The target is 2-amino-4-hydroxy-6-hydroxymethyldihydropteridine pyrophosphokinase from an unclassified Candidatus Omnitrophota organism.

Target sequence: MPVCYLGIGSNLGKREKNIKEAIKRINALEETKVIAASGLIETEPIGGPAGQPLFLNGALKIKTKLNAAELLKRLKKIEQELGRVKAARFAARVIDLDILFYGNKIIKRKNLKVPHPRVFMREFVLRPLSELL

Starting nanobody, numbered sequentially along the chain: QVQLVESGGGLVQAGGSLRLSCAASGYTIDYALVGWFRQAPGKEREGVAAMTVRTDRTLYADSVKGRFTISRDKGKNTVYLQMDSLKPEDTATYYCAAIRPLSEERLELQWGQGTQVTVSS

Computed backbone of the complex, before any changes:
């Protein structure tokens, strides 16, 4: 049962509530359990435009028997369900979910790349993830 | 036990080149992700270059694209950062970092101690 690490973020609506709801839905997936969640960090908007929502970012440690492709499908469904409530007003994303690591596997497919190389390019990913390592 | 050790830093004139090395001491280790970070005094640490080890996929910060190249020696636990066309704004302490699997259930993030790069005008 591989341990997987996910990135989780929100920059629209009630950001903490969106994250907590996403965690609850991930934990309810078949053969899946959220083991730990990091603290959240807040990132200021790039370029400083007035009125833009700040991002909240965190990381999750999970165990799952879902394979990586099925896990991705289920995560994308959660994004759509939460984003559907808010998509009518804004760009689509109320919640972002990314697979950062899937056990110690290496996956390079057009829509699924694990390990996720942006882990080292984005401090708002690396810092929460490091709390769980 | 295992440590990451950077070398190759120093003082160089603008337009010059340096090659940083990051070596793992101890056993041969299968890293999932390696990269280079830098931190100038009074600034936040920033990612410079990253590489997925088994697939050799590379990413770079926009500020260094076309000037810096991350690479590795497949037979040794060594990662390199070739820095060309250096600018004074590249002055910083450079750190390597790596994520390695300890098991199917655990990952470890390792940092080096850093090496200073100073680019004079």
């Amino acid at each position: 049962m591989p341990v997987c690490y996910l990135g989780i973020g929100s920059n629209l609506g009630k950001r903490e509530k969106n994250i907590k709801e996403a965690i609850k839905r991930i934990n309810a997936l078949e053969e899946t359990k959220v083991i730990a969640a990091s603290g959240l960090i807040e990132t200021e908007p790039i370029g400083g435009p007035a009125g833009q929502p700040l991002f909240l970012n965190g990381a999750l440690k999970i165990k799952t028997k879902l394979n990586a492709a099925e896990l991705l499908k289920r995560l994308k469904k959660i994004e759509q369900e939460l984003g559907r409530v808010k998509a009518a007003r804004f760009a689509a994303r109320v919640i972002d979910l990314d697979i950062l690591f899937y056990g110690n596997k290496i996956i390079k497919r057009k829509n699924l790349k694990v390990p996720h190389p942006r882990v080292f390019m984005r401090e708002f990913v690396l810092r929460p993830l490091s709390e769980l390592l | 036990q295992v440590q990451l050790v950077e070398s190759g830093g120093g003082l160089v004139q603008a337009g010059g080149s340096l090659r940083l090395s990051c070596a793992a001491s101890g056993y041969t280790i299968d890293y999932a992700l390696v990269g280079w970070f830098r931190q100038a005094p009074g600034k936040e640490r920033e990612g410079v270059a990253a590489m997925t080890v088994r697939t050799d996929r590379t990413l770079y910060a926009d500020s260094v694209k076309g000037r810096f190249t991350i690479s590795r020696d497949k037979g040794k636990n060594t990662v390199y950062l070739q820095m060309d066309s250096l600018k004074p704004e590249d002055t910083a302490t450079y750190y390597c970092a790596a994520i390695r699997p300890l098991s199917e259930e655990r990952l470890e993030l390792q940092w080096g101690q850093g090496t200073q790069v100073t680019v004079s005008s």

All structures and effects on binding described here come from a prediction model, and none from a laboratory test.

The first step mutates alanine 50 to isoleucine and isoleucine 99 to arginine. This variant is predicted to bind far less avidly than the starting design, which remains the baseline. Originally, Ala50 in CDR2 rests against the target's Phe120 and Met121, and Ile99 in CDR3 against its Phe101 and Phe120. The variant cannot be placed reliably on the target. Added bulk or a charge on this hydrophobic patch could each be responsible.

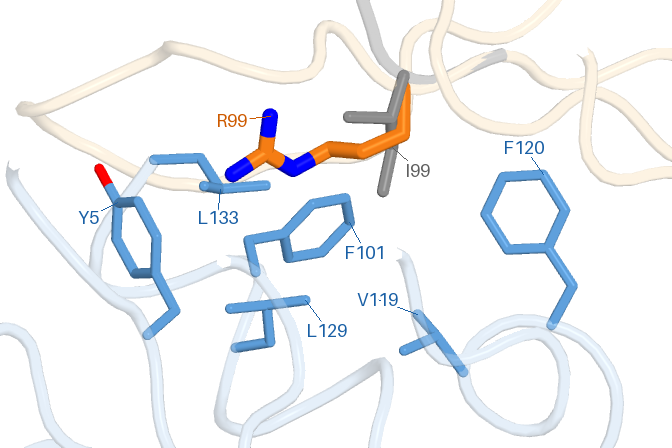
Isoleucine 99 to arginine, overlaid on the earlier pose near target Phe101 and Phe120, with the old side chain gray, the new one orange and target residues blue. Each close-up shows one of several predicted models, with close polar atoms joined by dashes; some don't hold up in repeat predictions, and the text doesn't count them.

If we next change threonine 28 to serine, the model shows tighter binding, and this becomes the baseline. Neither side chain at this CDR1 position keeps in contact with the target. Elsewhere, the binder's Tyr31 gains target Ile106 while its Thr52 loses Pro117, an exchange that does not clearly explain the improvement.

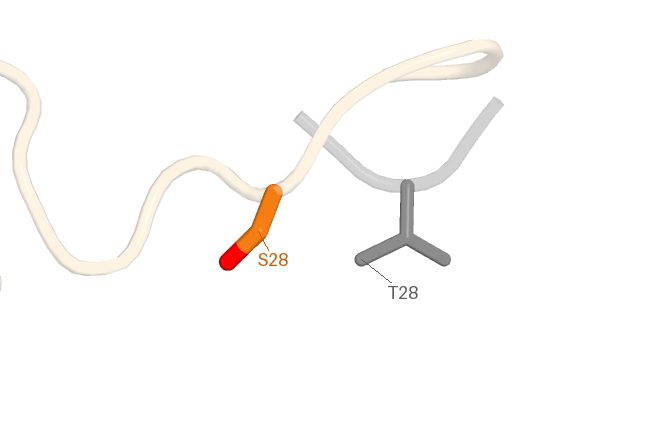
Threonine 28 to serine, with no target residue near enough to draw.

As a result of mutating threonine 55 to isoleucine and serine 103 to asparagine, predicted affinity increases, and both are carried forward. Thr55 in CDR2 reaches only the target's Lys108, whereas isoleucine also covers Ile106, a natural partner for a hydrocarbon side chain. Binder position 103 just grazes target Asn104 before and after. The binder's Leu33 also picks up Pro115, and its Arg57 hydrogen bonds to that proline's backbone. The extra packing may help, though neither mutation is tested alone.

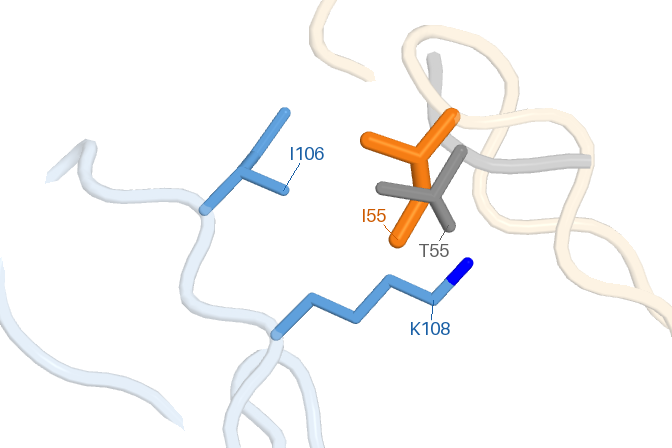
Threonine 55 to isoleucine, beside target Ile106 and Lys108.

Changing alanine 98 to glutamate and glutamate 104 to lysine makes for a much worse binder in the prediction, so the baseline stands. In CDR3, Glu104 lies against the target's Pro2 and shares a backbone hydrogen bond with Val3. Lysine keeps neither and only brushes Asn104. Binder position 98 hardly meets Phe120 in either form, and the salt bridge from framework Arg45 to target Glu123 disappears. Either new charge may unsettle the loop.

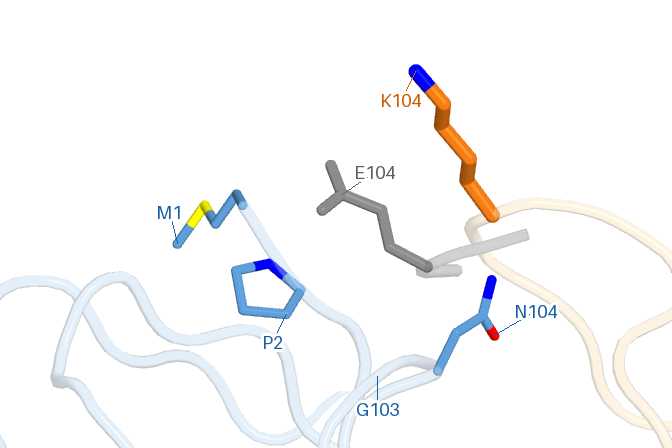
Glutamate 104 to lysine, near target Met1, Pro2 and Asn104.

With arginine 57 changed to aspartate and proline 101 to leucine, the binder's modelled hold is stronger, giving a new baseline. Arg57 in CDR2 lies against the target's similarly charged Lys113. Aspartate gives up that contact and the hydrogen bond to Pro115, but forms a salt bridge with Lys108. In CDR3, Pro101 touches only target Asn104, while leucine also reaches Phe101, Ile106 and Pro115. Better charge pairing and broader hydrophobic packing are both plausible causes.

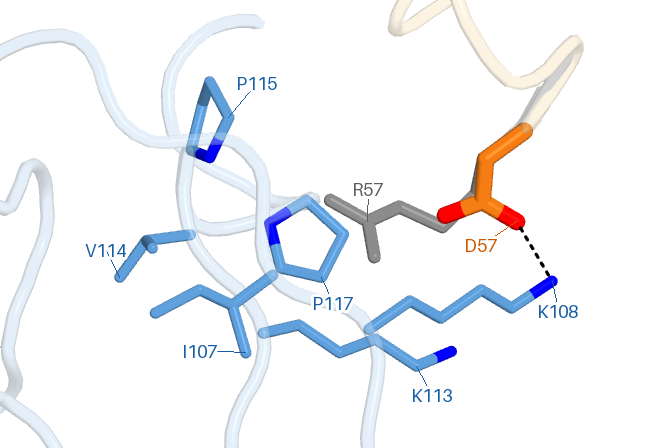
Arginine 57 to aspartate, with target Lys108, Lys113 and Pro115.

The leucine 33 to arginine variant is expected to bind far less avidly than the baseline and is dropped. Leu33 in CDR1 nestles against the target's Pro115, Val119 and Phe120. Arginine still touches Pro115 and Phe120 and adds hydrogen bonds to the backbone of His116, Pro117 and Val119. These apparently cannot repay the cost of burying a charge where leucine fits well. The binder's Ala50 also loses Phe120.

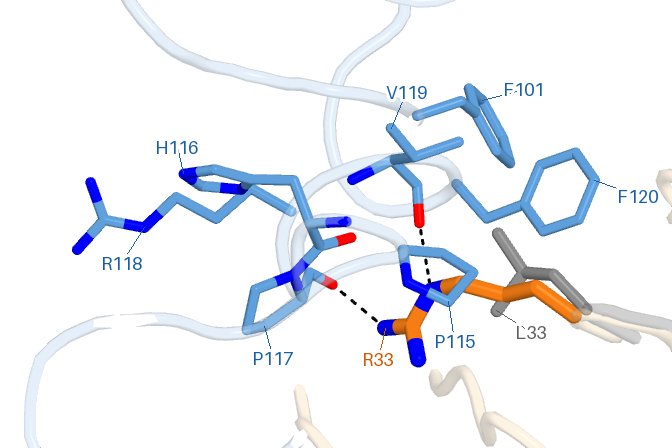
Leucine 33 to arginine, among target Pro115, His116, Pro117, Val119 and Phe120.

If we introduce leucine 33 to isoleucine with asparagine 103 to proline, the computed result is much looser binding, and neither is kept. Isoleucine retains the target's Pro115 and Phe120 but trades Val119 for Phe101. Like asparagine, proline makes little contact, yet the neighboring binder residue Glu104 loses its hydrogen bonds to target Met1 and Val3. The altered branching at 33 may fit poorly, or proline may redirect CDR3.

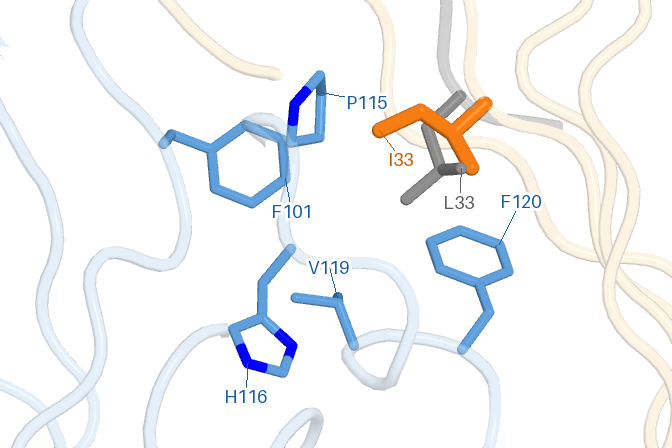
Leucine 33 to isoleucine, near target Phe101, Pro115, Val119 and Phe120.

Following mutation of leucine 33 to lysine and leucine 109 to serine, predicted affinity falls sharply, leaving the baseline in place. Lysine keeps Leu33's target partners and adds Pro117, but brings a charge to a nonpolar site, as arginine does. Leu109 in CDR3 spans the target's Phe120 and Leu133, whereas serine only skims Leu133. Both mutations remove hydrophobic side chains from around Phe120, and either could account for the loss.

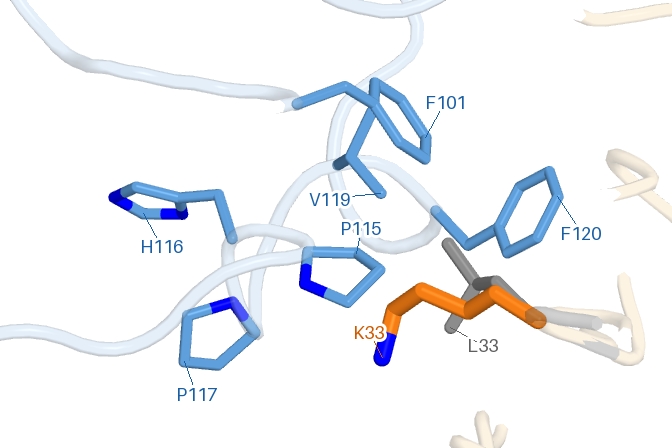
Leucine 33 to lysine, with target Pro115, Pro117, Val119 and Phe120.

Leucine 33 to valine together with glutamate 104 to methionine makes for a worse predicted binder, and the pair is set aside. The shorter valine keeps the target's Pro115 and Phe120 but no longer reaches Val119. Methionine preserves the backbone bond to Val3 and settles against Pro2, Tyr102, Gly103 and Lys105, while losing glutamate's hydrogen bond to the Met1 backbone. The added packing does not appear to make up for what is lost.

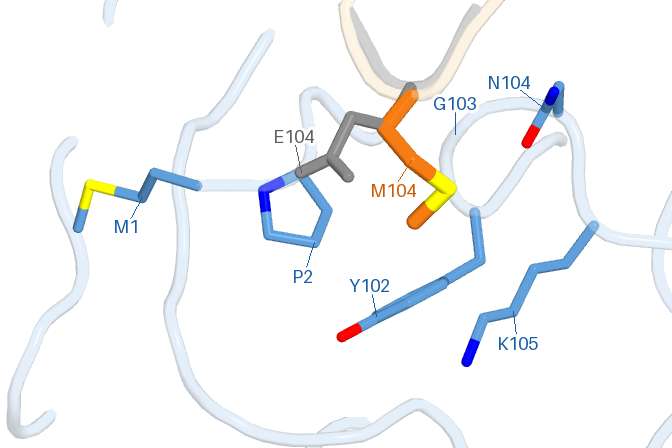
Glutamate 104 to methionine, among target Met1, Pro2, Tyr102, Gly103 and Lys105.

In the variant with isoleucine 99 to valine and glutamate 104 to glycine, the modelled hold is far weaker, so the baseline stays. Valine meets the same target residues as isoleucine, Phe101 and Phe120. Glycine abandons Met1 and Val3 for a backbone hydrogen bond to Asn104. The binder's Leu101 moves from Asn104 toward Tyr5 and Gly103, suggesting that CDR3 rearranges, perhaps because of glycine's flexibility or valine's smaller volume.

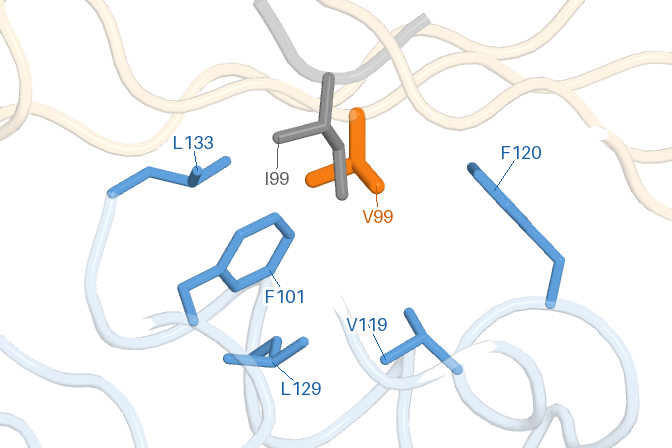
Isoleucine 99 to valine, near target Phe101 and Phe120.

The glutamate 104 to tryptophan variant is predicted to bind less avidly than the baseline and is not retained. Both hydrogen bonds, to target Met1 and Val3, disappear, and the large ring makes only glancing contact with Val3, Gly103 and Asn104. The binder's Glu105 also loses Val3. This single mutation suggests that glutamate helps fasten CDR3 to the target's N-terminal end in a way that bulk cannot replace.

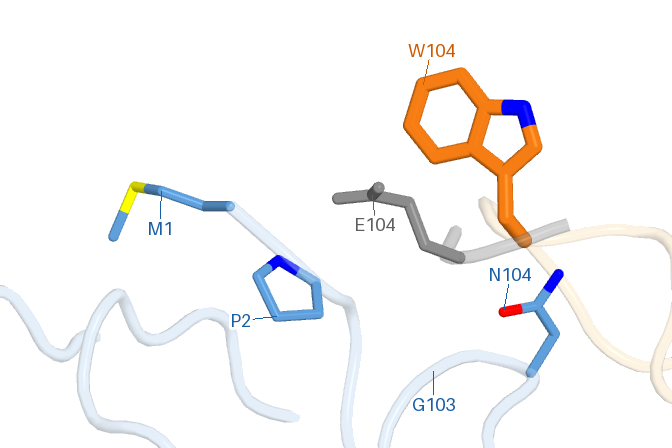
Glutamate 104 to tryptophan, beside target Met1, Pro2, Gly103 and Asn104.

If we change alanine 97 to glycine and glutamate 105 to arginine, the model shows roughly steady binding, and the baseline is unchanged. Glycine gives up most of alanine's contact with target Phe120. The binder's Ala50 also leaves that ring, while framework Trp111 gains it. Arginine rests on target Val3 just as Glu105 does, so charge may matter little there, although the two mutations could offset each other.

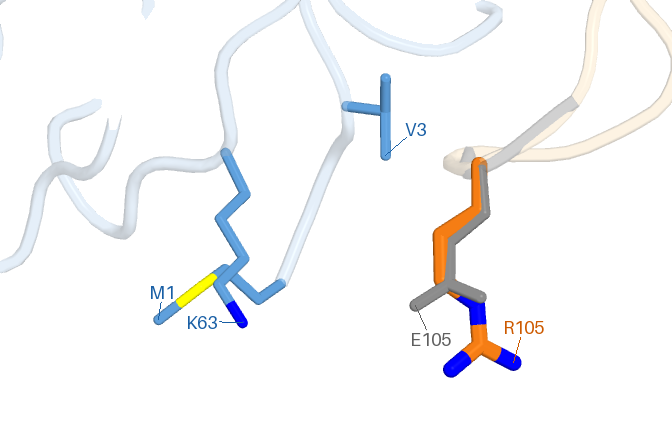
Glutamate 105 to arginine, with target Met1, Val3 and Lys63.

As a result of leucine 109 to valine, computed affinity decreases, and leucine stays. Valine still touches the target's Leu133 but loses Phe120, and the binder's Glu104 loses its bond to Met1. Since valine is also hydrophobic, the likely shortcoming is reach: like serine, it fails to bridge Phe120 and Leu133.

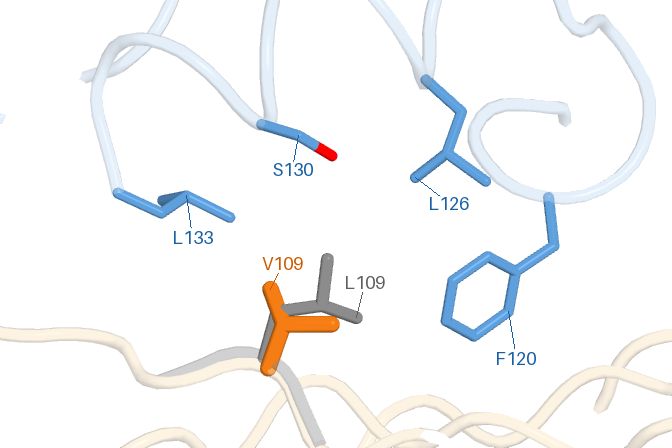
Leucine 109 to valine, near target Phe120 and Leu133.

Mutating tyrosine 31 to tryptophan and leucine 107 to phenylalanine makes for a worse binder by prediction, and both are discarded. Tryptophan in CDR1 meets only target Ile106, as tyrosine does. In CDR3, phenylalanine keeps Leu107's contacts with target Tyr5 and Phe101 but exchanges Leu133 for Gly103. The binder's Leu101 also loses Pro115. One or both larger rings may disturb an already close fit.

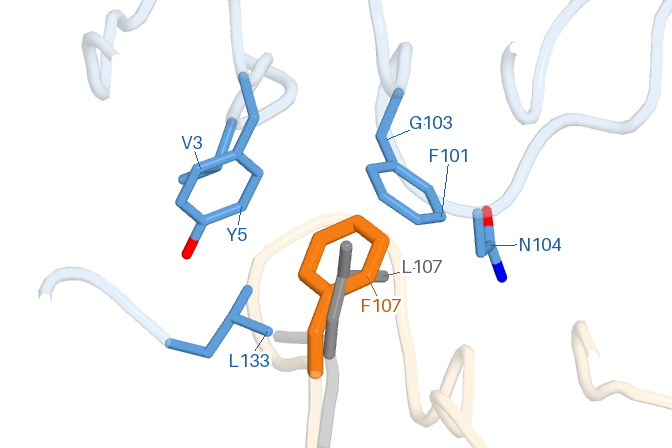
Leucine 107 to phenylalanine, among target Tyr5, Phe101, Gly103 and Leu133.

With isoleucine 99 to leucine and glutamate 104 to leucine, the predicted hold is far weaker, and the baseline is retained. Leu99 still touches the target's Phe101 and Phe120, but Leu104 leaves Met1 and Val3 for Asn104. The binder's Leu101 loses Phe101 and Asn104, and its Leu33 loses Pro115. New backbone bonds to target Lys61 and Tyr5 point to a displaced CDR3, which either mutation might cause.

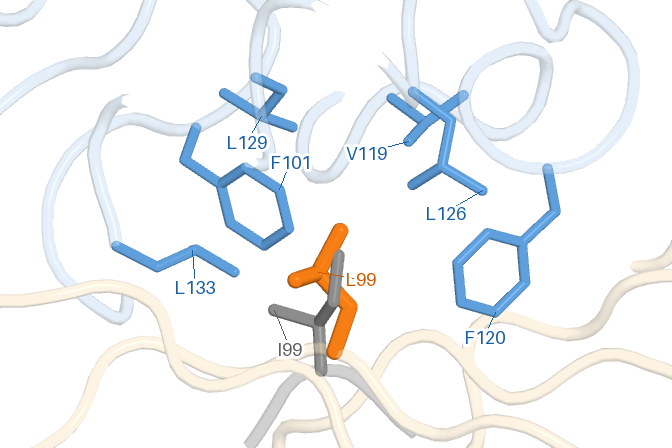
Isoleucine 99 to leucine, near target Phe101 and Phe120.

The best design overall carries threonine 28 to serine, threonine 55 to isoleucine, arginine 57 to aspartate, proline 101 to leucine and serine 103 to asparagine. It is predicted to bind far better than the starting nanobody, with a confidently modelled interface.

Final sequence: QVQLVESGGGLVQAGGSLRLSCAASGYSIDYALVGWFRQAPGKEREGVAAMTVRIDDTLYADSVKGRFTISRDKGKNTVYLQMDSLKPEDTATYYCAAIRLLNEERLELQWGQGTQVTVSS

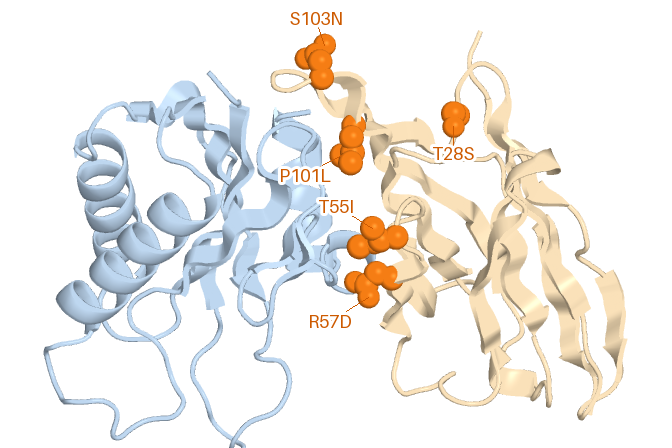
The final complex, with the target pale blue, the binder pale orange and the side chains that differ from the start as orange spheres.

The predictions favor a binder that surrounds the target's Phe120 and Phe101 with closely fitted nonpolar side chains. Binder Leu33, Phe37, Ala50, Ala97, Ile99 and Leu109 meet Phe120, and Ile99, Leu101 and Leu107 cover Phe101. Leucine is preferred at 33 and 109, where single mutations lower predicted affinity, while the case for Ile99 and Leu107 rests on paired mutations.

Around this core, the favored design places Ile55 and Leu101 against target Ile106, and pairs Asp57 with target Lys108 and Arg45 with Glu123. It keeps Glu104 hydrogen bonded to target Met1 and Val3, and every variant replacing that glutamate fares worse. The predictions argue against positive charge at 33 and a shorter side chain at 109, and more tentatively against charge at 99, larger rings at 31 and 107, and mutations that shift CDR3 from its position.